Antibody substitutions against a multi-ubiquitin domain-containing protein

Target, a multi-ubiquitin domain-containing protein from Hyphomicrobiales (possibly a single domain of it): MANPNADTVEIFVNTQPHHVSKGEISHADLVKIAYGVVGEEVRGYSVTYERGPNPDKPDDVLPFGGSIKVKKDMRFDVFPTGRS

Starting antibody Fv: VH: QVQLQESGPGLVKPSETLSLTCTVSGGSRRGYKWSWIRQPPGKGLEWIGYINYLGNARYNPSLKSRVTISVDTAKNQFSLNLNSVTAADTAVYYCARTSRLKVDPDYSFRVMDVWGQGTPVTVSS VL: DIVMTQSPLSLPVTPGEPASMSCRSSQSLVLSDGNNLLDWYLQKPGQSPQLLIYLASNRFSGVSDRFSGSGSGTNFTLKISRVEAEDVGVYYCMQDLRYPYTFGPGTKVDIK

In silico complex, binder last:
């Protein structure tokens, strides 16, 4: 019954708060968080972030197949792309 | 200096589509968000949505999927289409740039720092 | 949606005197790092809005030091230390914590 948040950080996905494990988070993880989508369909989503861990590029794209180190209060925007 | 200018018809009939264009002059488009905001006569401001430099858009749910924002990078323009208009859509429409401002060396925040002059739109028979 | 309210809605002022107005949000705007996602805009008569204050208390480039913002959580204040004629207009607070971004109804500042 132990569920310590000591190994989690708070981030925002489409302005909604989420607690995630410290370490890295993937493009696919963020698509699942935002839309509940998994598998091949995750390729149809774009992810951008703000307040990232690299002070020279704190705001950037997280590409499909990519991962990034989580930093407290990062704000992710996850968009379905215009493919139809 | 970056300048934004709205253009489009000032009068639109009910049930038709309102189409506006914002022309960007000066500055780079990369890394910015481009917003539409409206202001009904004598009233406050309402955020309509934005489009980012990758072509992804976010919309105010209050417009119930009637709105589309798009970008034409070749013409340095971004556009607003609002379908099925009624008198409630009568307003001055503004475009604005969302820029990154550094608060400290580790991160920055985004604000709407440049606005167009606004274009009045009336929805009337 | 986060509802923003402002008071007073109308604020008559005398040039040279201070002025103060408040903004309240229906949810806290503070992040865990202490920053508040609250901005202030001024719309002068016949003009588009212009940014004055970001993150509750930071003056935007070129904004007079007569303007100061304060507050945290759900209560915010904008002060003008000495009102000048060019300060006339409607002052809006705005939150960008949650979609949709929302503005307050505005405080109209006019000369008495």
């Amino acid at each position: 019954m132990a569920n310590p948040n000591a190994d989690t950080v708070e981030i925002f996905v489409n302005t909604q708060p989420h607690h995630v494990s410290k370490g890295e988070i993937s493009h696919a993880d963020l698509v699942k968080i935002a839309y509940g989508v998994v598998g091949e369909e995750v390729r149809g989503y774009s992810v951008t972030y703000e307040r990232g861990p690299n002070p020279d590029k704190p705001d950037d794209v997280l590409p499909f197949g990519g991962s990034i180190k989580v930093k407290k209060d990062m704000r992710f925007d996850v968009f379905p792309t215009g493919r139809s | 200096q970056v300048q934004l200018q709205e253009s489009g018809p000032g009068l639109v009939k009910p049930s038709e589509t309102l189409s506006l264009t914002c022309t960007v002059s000066g500055g780079s488009r990369r890394g910015y968000k481009w917003s539409w905001i409206r202001q009904p006569p004598g009233k406050g401001l309402e955020w309509i949505g934005y489009i980012n430099y990758l072509g992804n858009a976010r919309y105010n749910p209050s417009l119930k999927s009637r709105v589309t924002i798009s970008v034409d990078t070749a013409k340095n323009q971004f556009s607003l289409n609002l379908n099925s208009v009624t008198a409630a859509d009568t307003a001055v429409y503004y475009c604005a740039r969302t820029s990154r401002l550094k608060v400290d060396p580790d991160y920055s925040f985004r604000v709407m720092d440049v606005w167009g002059q606004g274009t009045p739109v009336t929805v009337s028979s | 949606d986060i509802v923003m309210t402002q008071s007073p809605l109308s604020l008559p002022v005398t040039p040279g005197e201070p002025a103060s107005m408040s903004c309240r949000s229906s949810q806290s705007l503070v992040l865990s790092d202490g920053n508040n996602l609250l901005d202030w805009y001024l719309q002068k008569p016949g003009q588009s809005p212009q940014l004055l204050i970001y993150l509750a208390s930071n003056r935007f480039s070129g904004v007079s030091d007569r303007f100061s913002g304060s507050g945290s959580g759900t209560n915010f204040t904008l002060k003008i230390s000495r009102v000048e004629a060019e300060d006339v207009g409607v002052y809006y607070c705005m939150q960008d914590l949650r979609y949709p971004y929302t503005f307050g109804p505005g405080t109209k500042v006019d000369i008495k």

The site spans strand residues, including Phe12, Ser46, Thr48, Glu50, Arg75, Asp77 and Phe79, and loop residues, including Asn14, Thr15, Arg51, Asp59, Lys71 and Asp73. Antibody residues are marked VH or VL, unmarked residues are the target's, and numbering is sequential along each chain. All structures and binding outcomes here come from computation, not experiment. Each step is compared with the parent sequence, the best design up to that point.

1. What do VH p.Asn56Tyr and VH p.Ala57Tyr do? The predicted effect is strongly negative. VH Asn56 hydrogen-bonds to Ser46 and rests on Phe79, which VH Ala57 grazes. The variant has no reliable pose, perhaps because adjacent rings crowd this surface.

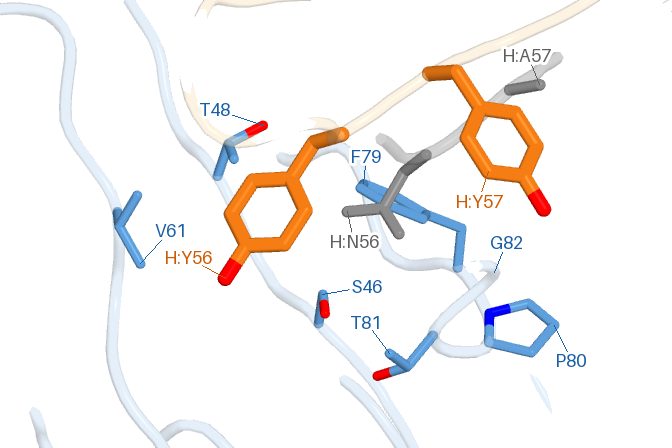
VH p.Asn56Tyr and VH p.Ala57Tyr near Ser46 and Phe79, with old side chains gray, new ones orange and target residues blue. Throughout, dashed lines are the polar contacts of just the one model drawn; only those that persist from model to model count as bonds in the text.

2. How do VH p.Arg110Lys and VL p.Leu31Asp fare? Their predicted effect is strongly negative. In the parent, VH Arg110 forms salt bridges with Glu50 and Asp59, and VL Leu31 lies against Phe12. The variant cannot be placed confidently; aspartate may be a poor partner for that ring.

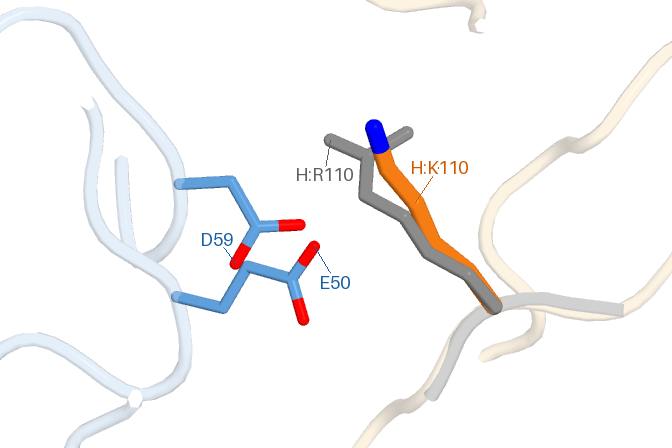
VH p.Arg110Lys, overlaid on the parent pose, near Glu50 and Asp59.

3. What about VH p.Leu54Lys with VH p.Asn56Gln? The predicted effect is very negative. The original residues touch Val61 (VH Leu54) and Ser46 and Phe79 (VH Asn56). No dependable pose emerges to show which substitution matters.

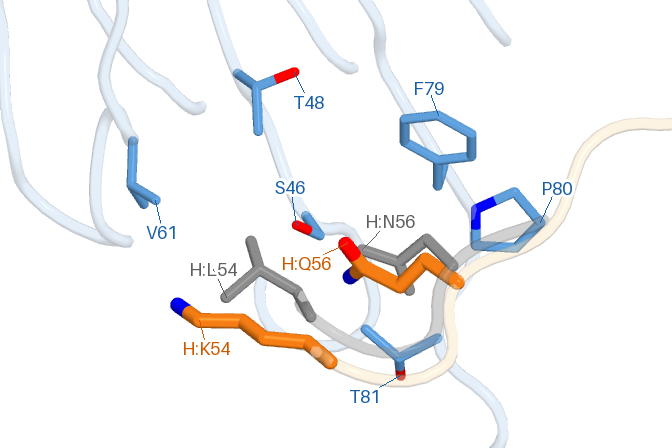
VH p.Leu54Lys and VH p.Asn56Gln, overlaid on the parent pose, near Ser46, Val61 and Phe79.

4. What follows from VL p.Leu97Tyr and VL p.Tyr99Gly? The predicted effect is positive, and both enter the parent sequence. In CDR-L3, VL Tyr97 keeps the backbone hydrogen bond to Arg75, while its ring reaches Phe12 and it hydrogen-bonds to Glu10. VL Gly99 gives up tyrosine's packing and its bond to Asp77, but binds Thr15 and Gln16 through its backbone. VH Tyr50 leaves Phe79 for Thr15 and Asp77, possibly using the vacated room, and VH Arg58 loses its Asp77 salt bridge.

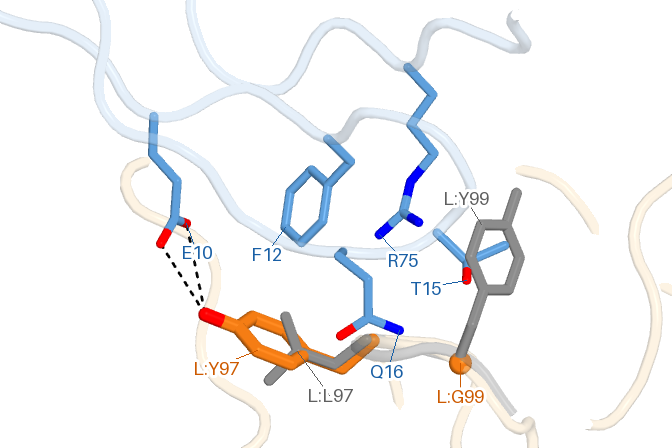
VL p.Leu97Tyr and VL p.Tyr99Gly near Glu10, Phe12, Thr15 and Gln16, with the old binder overlaid on the new pose.

5. What happens with VH p.Arg58Met and VL p.Gly99Tyr? Together they have a strongly negative predicted effect, with no trustworthy pose. Methionine cannot reproduce the hydrogen bonds of VH Arg58 to Tyr35 and the Val78 backbone, and the restored tyrosine may no longer fit beside Thr15.

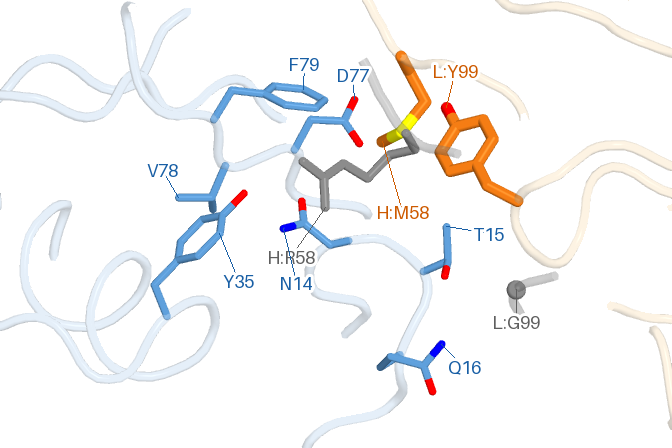
VH p.Arg58Met and VL p.Gly99Tyr near Asn14, Thr15, Tyr35 and Val78.

6. How does the design respond to VL p.Ser32Phe and VL p.Arg98His? The predicted effect is strongly negative. VL Ser32 hydrogen-bonds to Asp73, which a phenylalanine side chain cannot do, and VL Arg98 reaches Gln16 and Pro17. The variant's placement is uncertain, so either loss could matter.

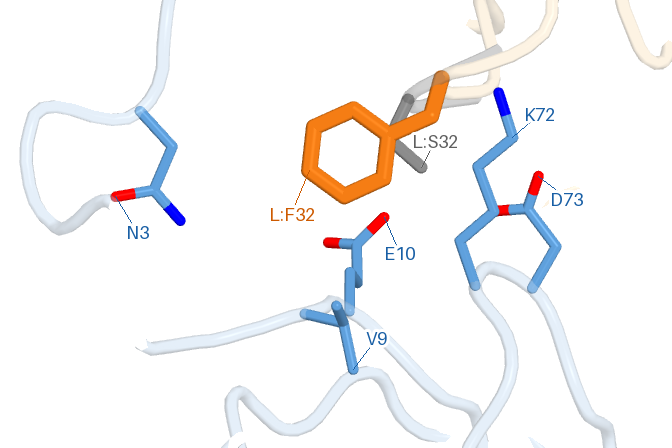
VL p.Ser32Phe near Lys72 and Asp73.

7. What comes of VH p.Arg30Met with VL p.Gly99Pro? A strongly negative effect is predicted, without a reliable pose. VH Arg30 has no lasting target contact, so suspicion falls on proline, which restricts the backbone and lacks an amide hydrogen where VL Gly99 binds Thr15 and Gln16.

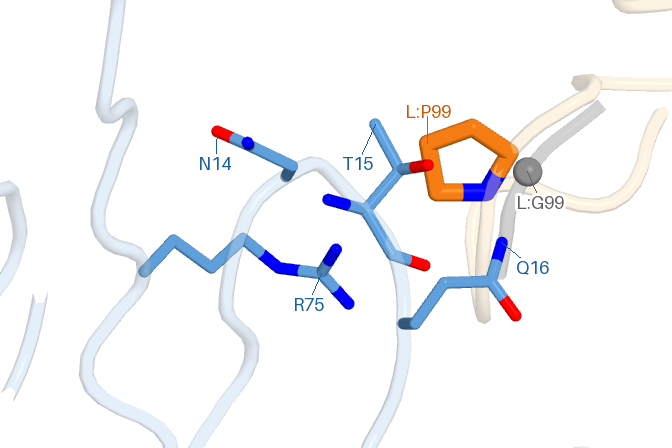
VL p.Gly99Pro, overlaid on the parent pose, near Thr15 and Gln16.

8. What do VH p.Tyr107Gly and VH p.Arg110Tyr change? The predicted effect is about neutral, and the parent sequence stays. Glycine abandons packing against Arg51 and Lys71. VH Tyr110 trades the Glu50 salt bridge for packing there and a hydrogen bond to Asp59, while VH Lys33 loses its Asp77 salt bridge. The gains may offset the losses.

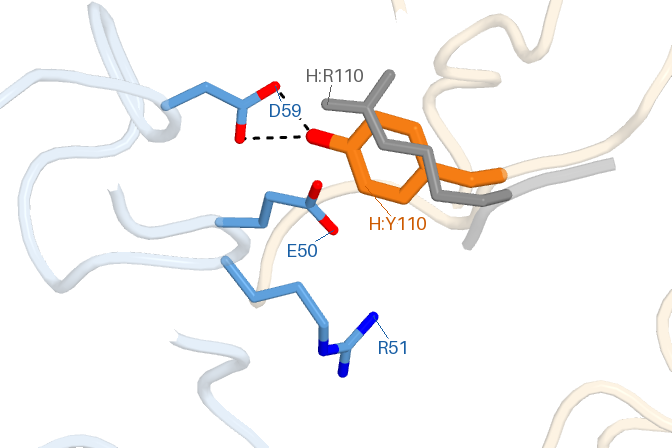
VH p.Arg110Tyr near Glu50, Arg51 and Asp59.

9. How about VH p.Arg58Tyr and VL p.Tyr97Leu? Their predicted effect is strongly negative, and the pose is unresolved. Leucine lacks the ring and hydroxyl that meet Phe12 and Glu10, while a rigid ring at VH 58 may fit poorly beside Asn14 and Thr15.

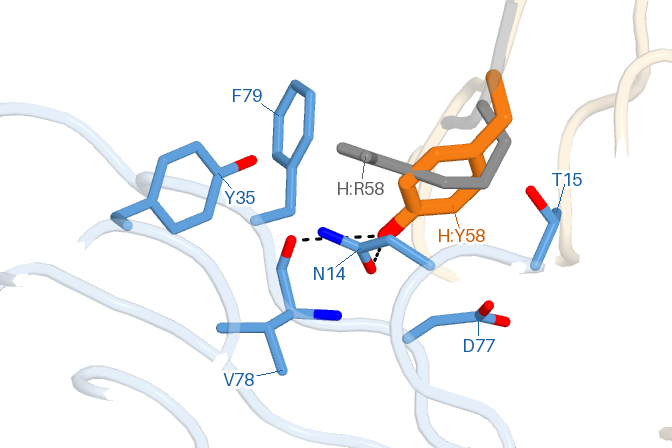
VH p.Arg58Tyr near Asn14, Thr15 and Tyr35.

10. Where do VH p.Leu54Lys and VH p.Asn56Ile lead? The predicted effect is very negative. VH Lys54 pairs with Asp60, where leucine only brushed Thr48 and Val61, and VH Ile56 meets Thr48 instead of Ser46 and Phe79. The antibody shifts, and VH Lys33 and VH Tyr50 lose their bonds to Asp77, which may outweigh the new salt bridge.

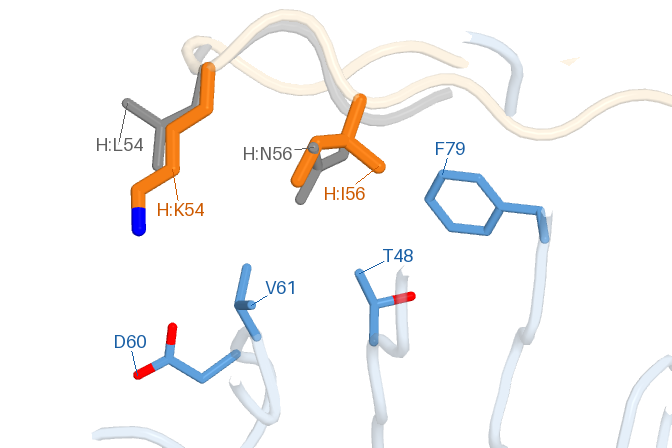
VH p.Leu54Lys and VH p.Asn56Ile near Thr48, Asp60 and Phe79, with the old binder overlaid on the new pose.

11. What results from VH p.Tyr107Trp and VL p.Tyr97Thr? The effect is predicted to be strongly negative, with no convincing pose. Tryptophan adds bulk where tyrosine meets Arg51 and Lys71, and threonine is probably too short to span Glu10 and Phe12.

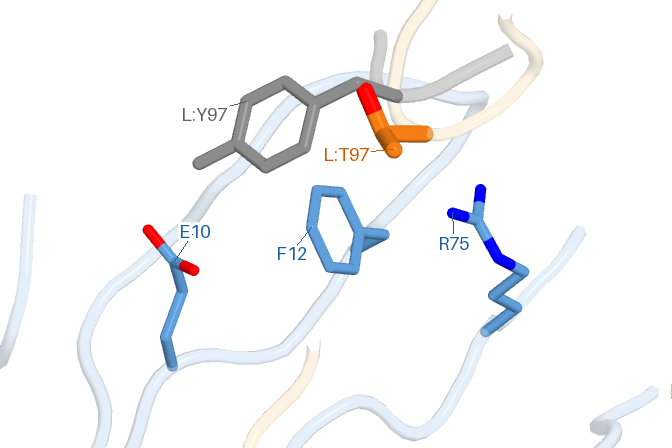
VL p.Tyr97Thr near Glu10, Phe12 and Arg75.

12. What do VH p.Arg100His and VH p.Ser108Glu bring? The predicted effect is negative. The VH Arg100 salt bridge to Asp59 gives way to glancing histidine contacts with Glu50 and Asp59. Serine only skimmed Arg51, whereas VH Glu108 puts a like charge near Asp59. Both changes plausibly suit this acidic residue poorly.

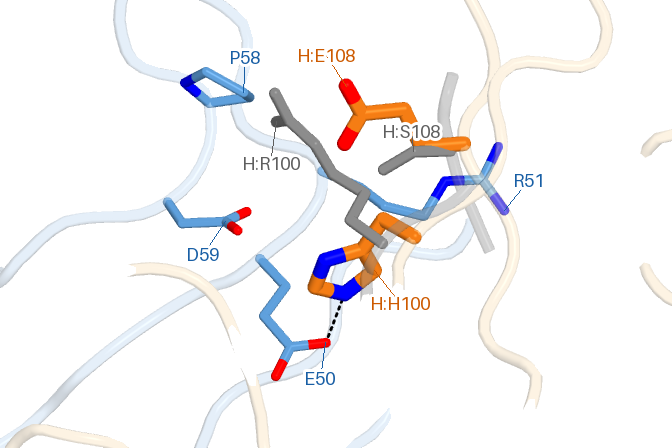
VH p.Arg100His and VH p.Ser108Glu near Glu50, Arg51 and Asp59.

13. How do VH p.Arg58Gln and VH p.Ser108Tyr compare? Their predicted effect is strongly positive, and both join the parent sequence. VH Gln58 still lies against Asn14 and Thr15, but its amide hydrogen-bonds to Asn14 and Asp77, replacing arginine's bonds to Tyr35 and Val78. VH Tyr108 rests on Pro58, a good partner for an aromatic ring. VH Asn56 also gains bonds to the Ser46 and Asp77 backbones, and VH Ala57 settles on Phe79. Neither substitution can be credited alone.

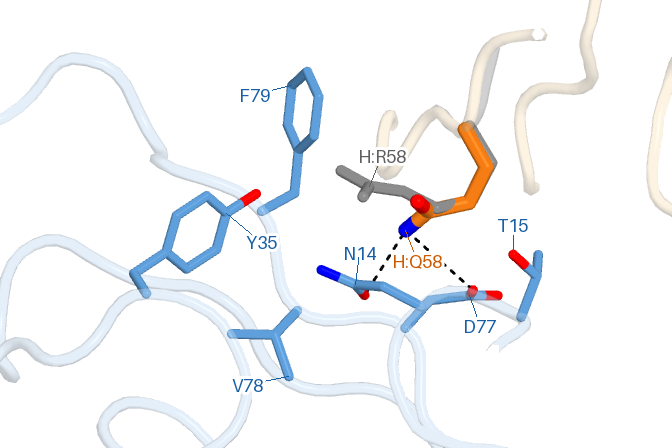
VH p.Arg58Gln near Asn14, Thr15 and Asp77.

14. What happens when VH p.Leu54Lys accompanies VH p.Tyr107Asp? The predicted effect is positive, and both are carried forward. VH Asp107 replaces tyrosine's packing and hydrogen bond at Arg51 with salt bridges to Arg51 and Lys71, matching this basic patch. VH Lys54 lies against Thr48 and Val61 as leucine did, and VH Asn56 adds a bond to Thr48. Unlike in steps 3 and 10, lysine arrives with VH Asn56 intact, so its value may depend on context.

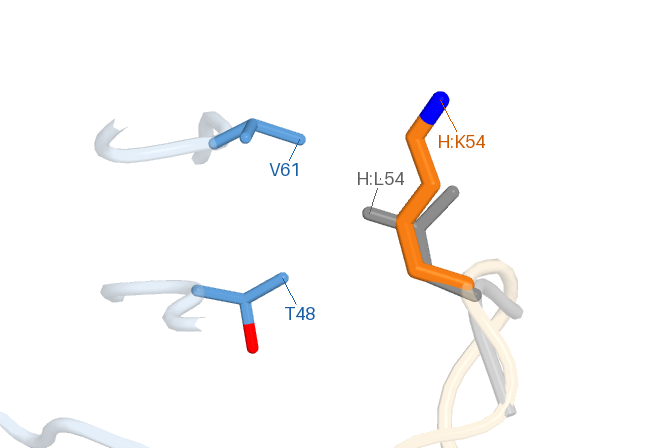
VH p.Leu54Lys near Thr48 and Val61.

15. What is the result of VL p.Leu31His and VL p.Tyr101Asn? A strongly negative effect is predicted. Histidine keeps leucine's packing on Phe12 and Asp73 and adds hydrogen bonds to Glu10 and Asp73, but asparagine loses tyrosine's hold on Thr15 and Arg75. The antibody moves, breaking the salt bridge from VH Asp107 to Arg51. VL Tyr101 may help fix the pose.

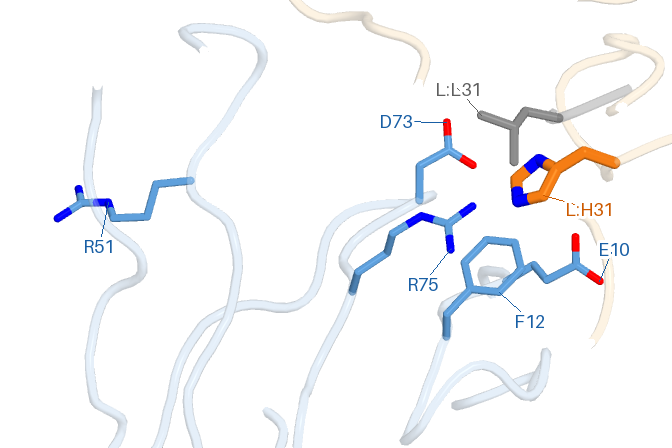
VL p.Leu31His near Glu10, Phe12 and Asp73.

16. How do VH p.Asn56Ile and VH p.Arg110Tyr fare together? The predicted effect is roughly neutral, so neither is kept. VH Ile56 exchanges asparagine's hydrogen bonds for packing against Ser46, Asp77 and Phe79. VH Tyr110 gives up arginine's salt bridges, but leans on Glu50 and Arg51 and hydrogen-bonds to Asp59. Packing apparently can stand in for polar bonds here.

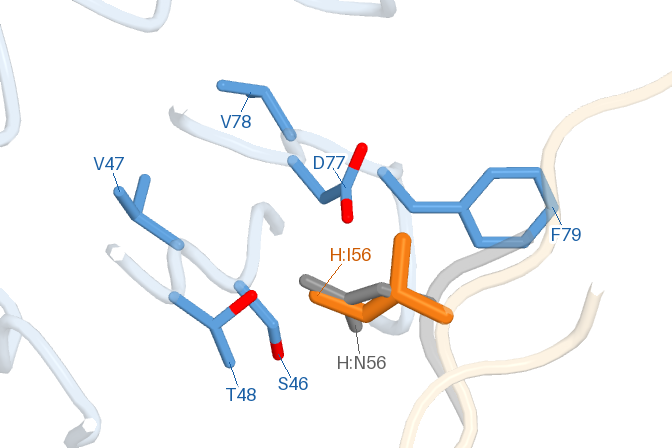
VH p.Asn56Ile near Ser46, Asp77 and Phe79.

17. What about VH p.Tyr50Thr with VL p.Leu37Ser? The predicted effect is essentially neutral, and the parent sequence stands. Threonine loses tyrosine's contacts with Thr15 and Asp77, and serine loses leucine's faint touch on Arg75. The contacts do not explain why this costs so little.

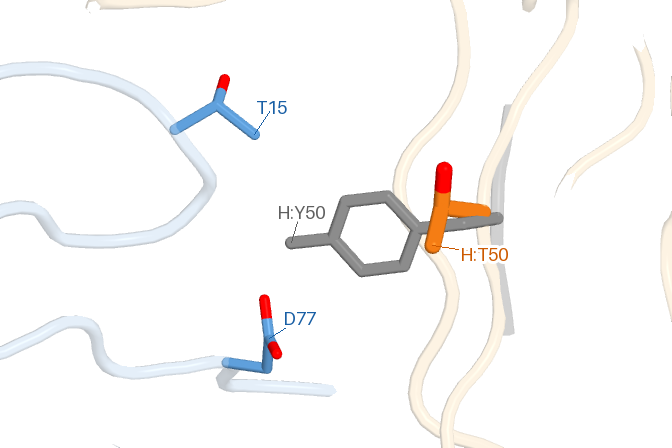
VH p.Tyr50Thr near Thr15 and Asp77.

The best design comes from step 14 and is predicted to be far better than the start, with a confidently modelled interface. It carries VH p.Leu54Lys, p.Arg58Gln, p.Tyr107Asp and p.Ser108Tyr, plus VL p.Leu97Tyr and p.Tyr99Gly.

Its sequence: VH: QVQLQESGPGLVKPSETLSLTCTVSGGSRRGYKWSWIRQPPGKGLEWIGYINYKGNAQYNPSLKSRVTISVDTAKNQFSLNLNSVTAADTAVYYCARTSRLKVDPDDYFRVMDVWGQGTPVTVSS VL: DIVMTQSPLSLPVTPGEPASMSCRSSQSLVLSDGNNLLDWYLQKPGQSPQLLIYLASNRFSGVSDRFSGSGSGTNFTLKISRVEAEDVGVYYCMQDYRGPYTFGPGTKVDIK

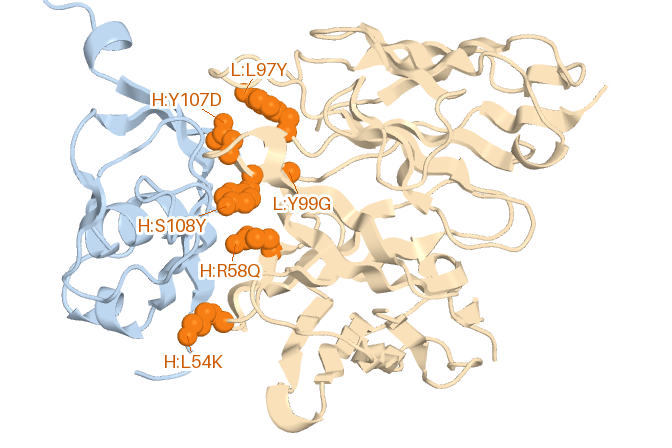
The whole final complex, with the target pale blue, the binder pale orange and side chains that differ from the start as orange spheres.

What does this target want from a binder? Substitutions came in pairs, so individual roles are inferred. In VL, the predictions favor tyrosine at 97 for Glu10 and Phe12, glycine at 99 for backbone bonds to Thr15 and Gln16, and retention of Leu31, Ser32, Arg98 and Tyr101. In CDR-H2, they favor glutamine at VH 58 for Asn14 and Asp77, and asparagine at VH 56 for Ser46 and Thr48, though isoleucine can be tolerated there.

In CDR-H3, they favor aspartate at VH 107 facing Arg51 and Lys71, an aromatic ring at VH 108 on Pro58, and arginine at VH 100 facing Asp59. VH 110 accepts arginine or tyrosine beside Glu50 and Asp59, while VH Lys33 pairs with Glu50 and Asp77. The predictions argue against acidic side chains near Asp59, paired rings at VH 56 and 57, smaller residues at VL 97, proline at VL 99, and new contacts that displace the established pose.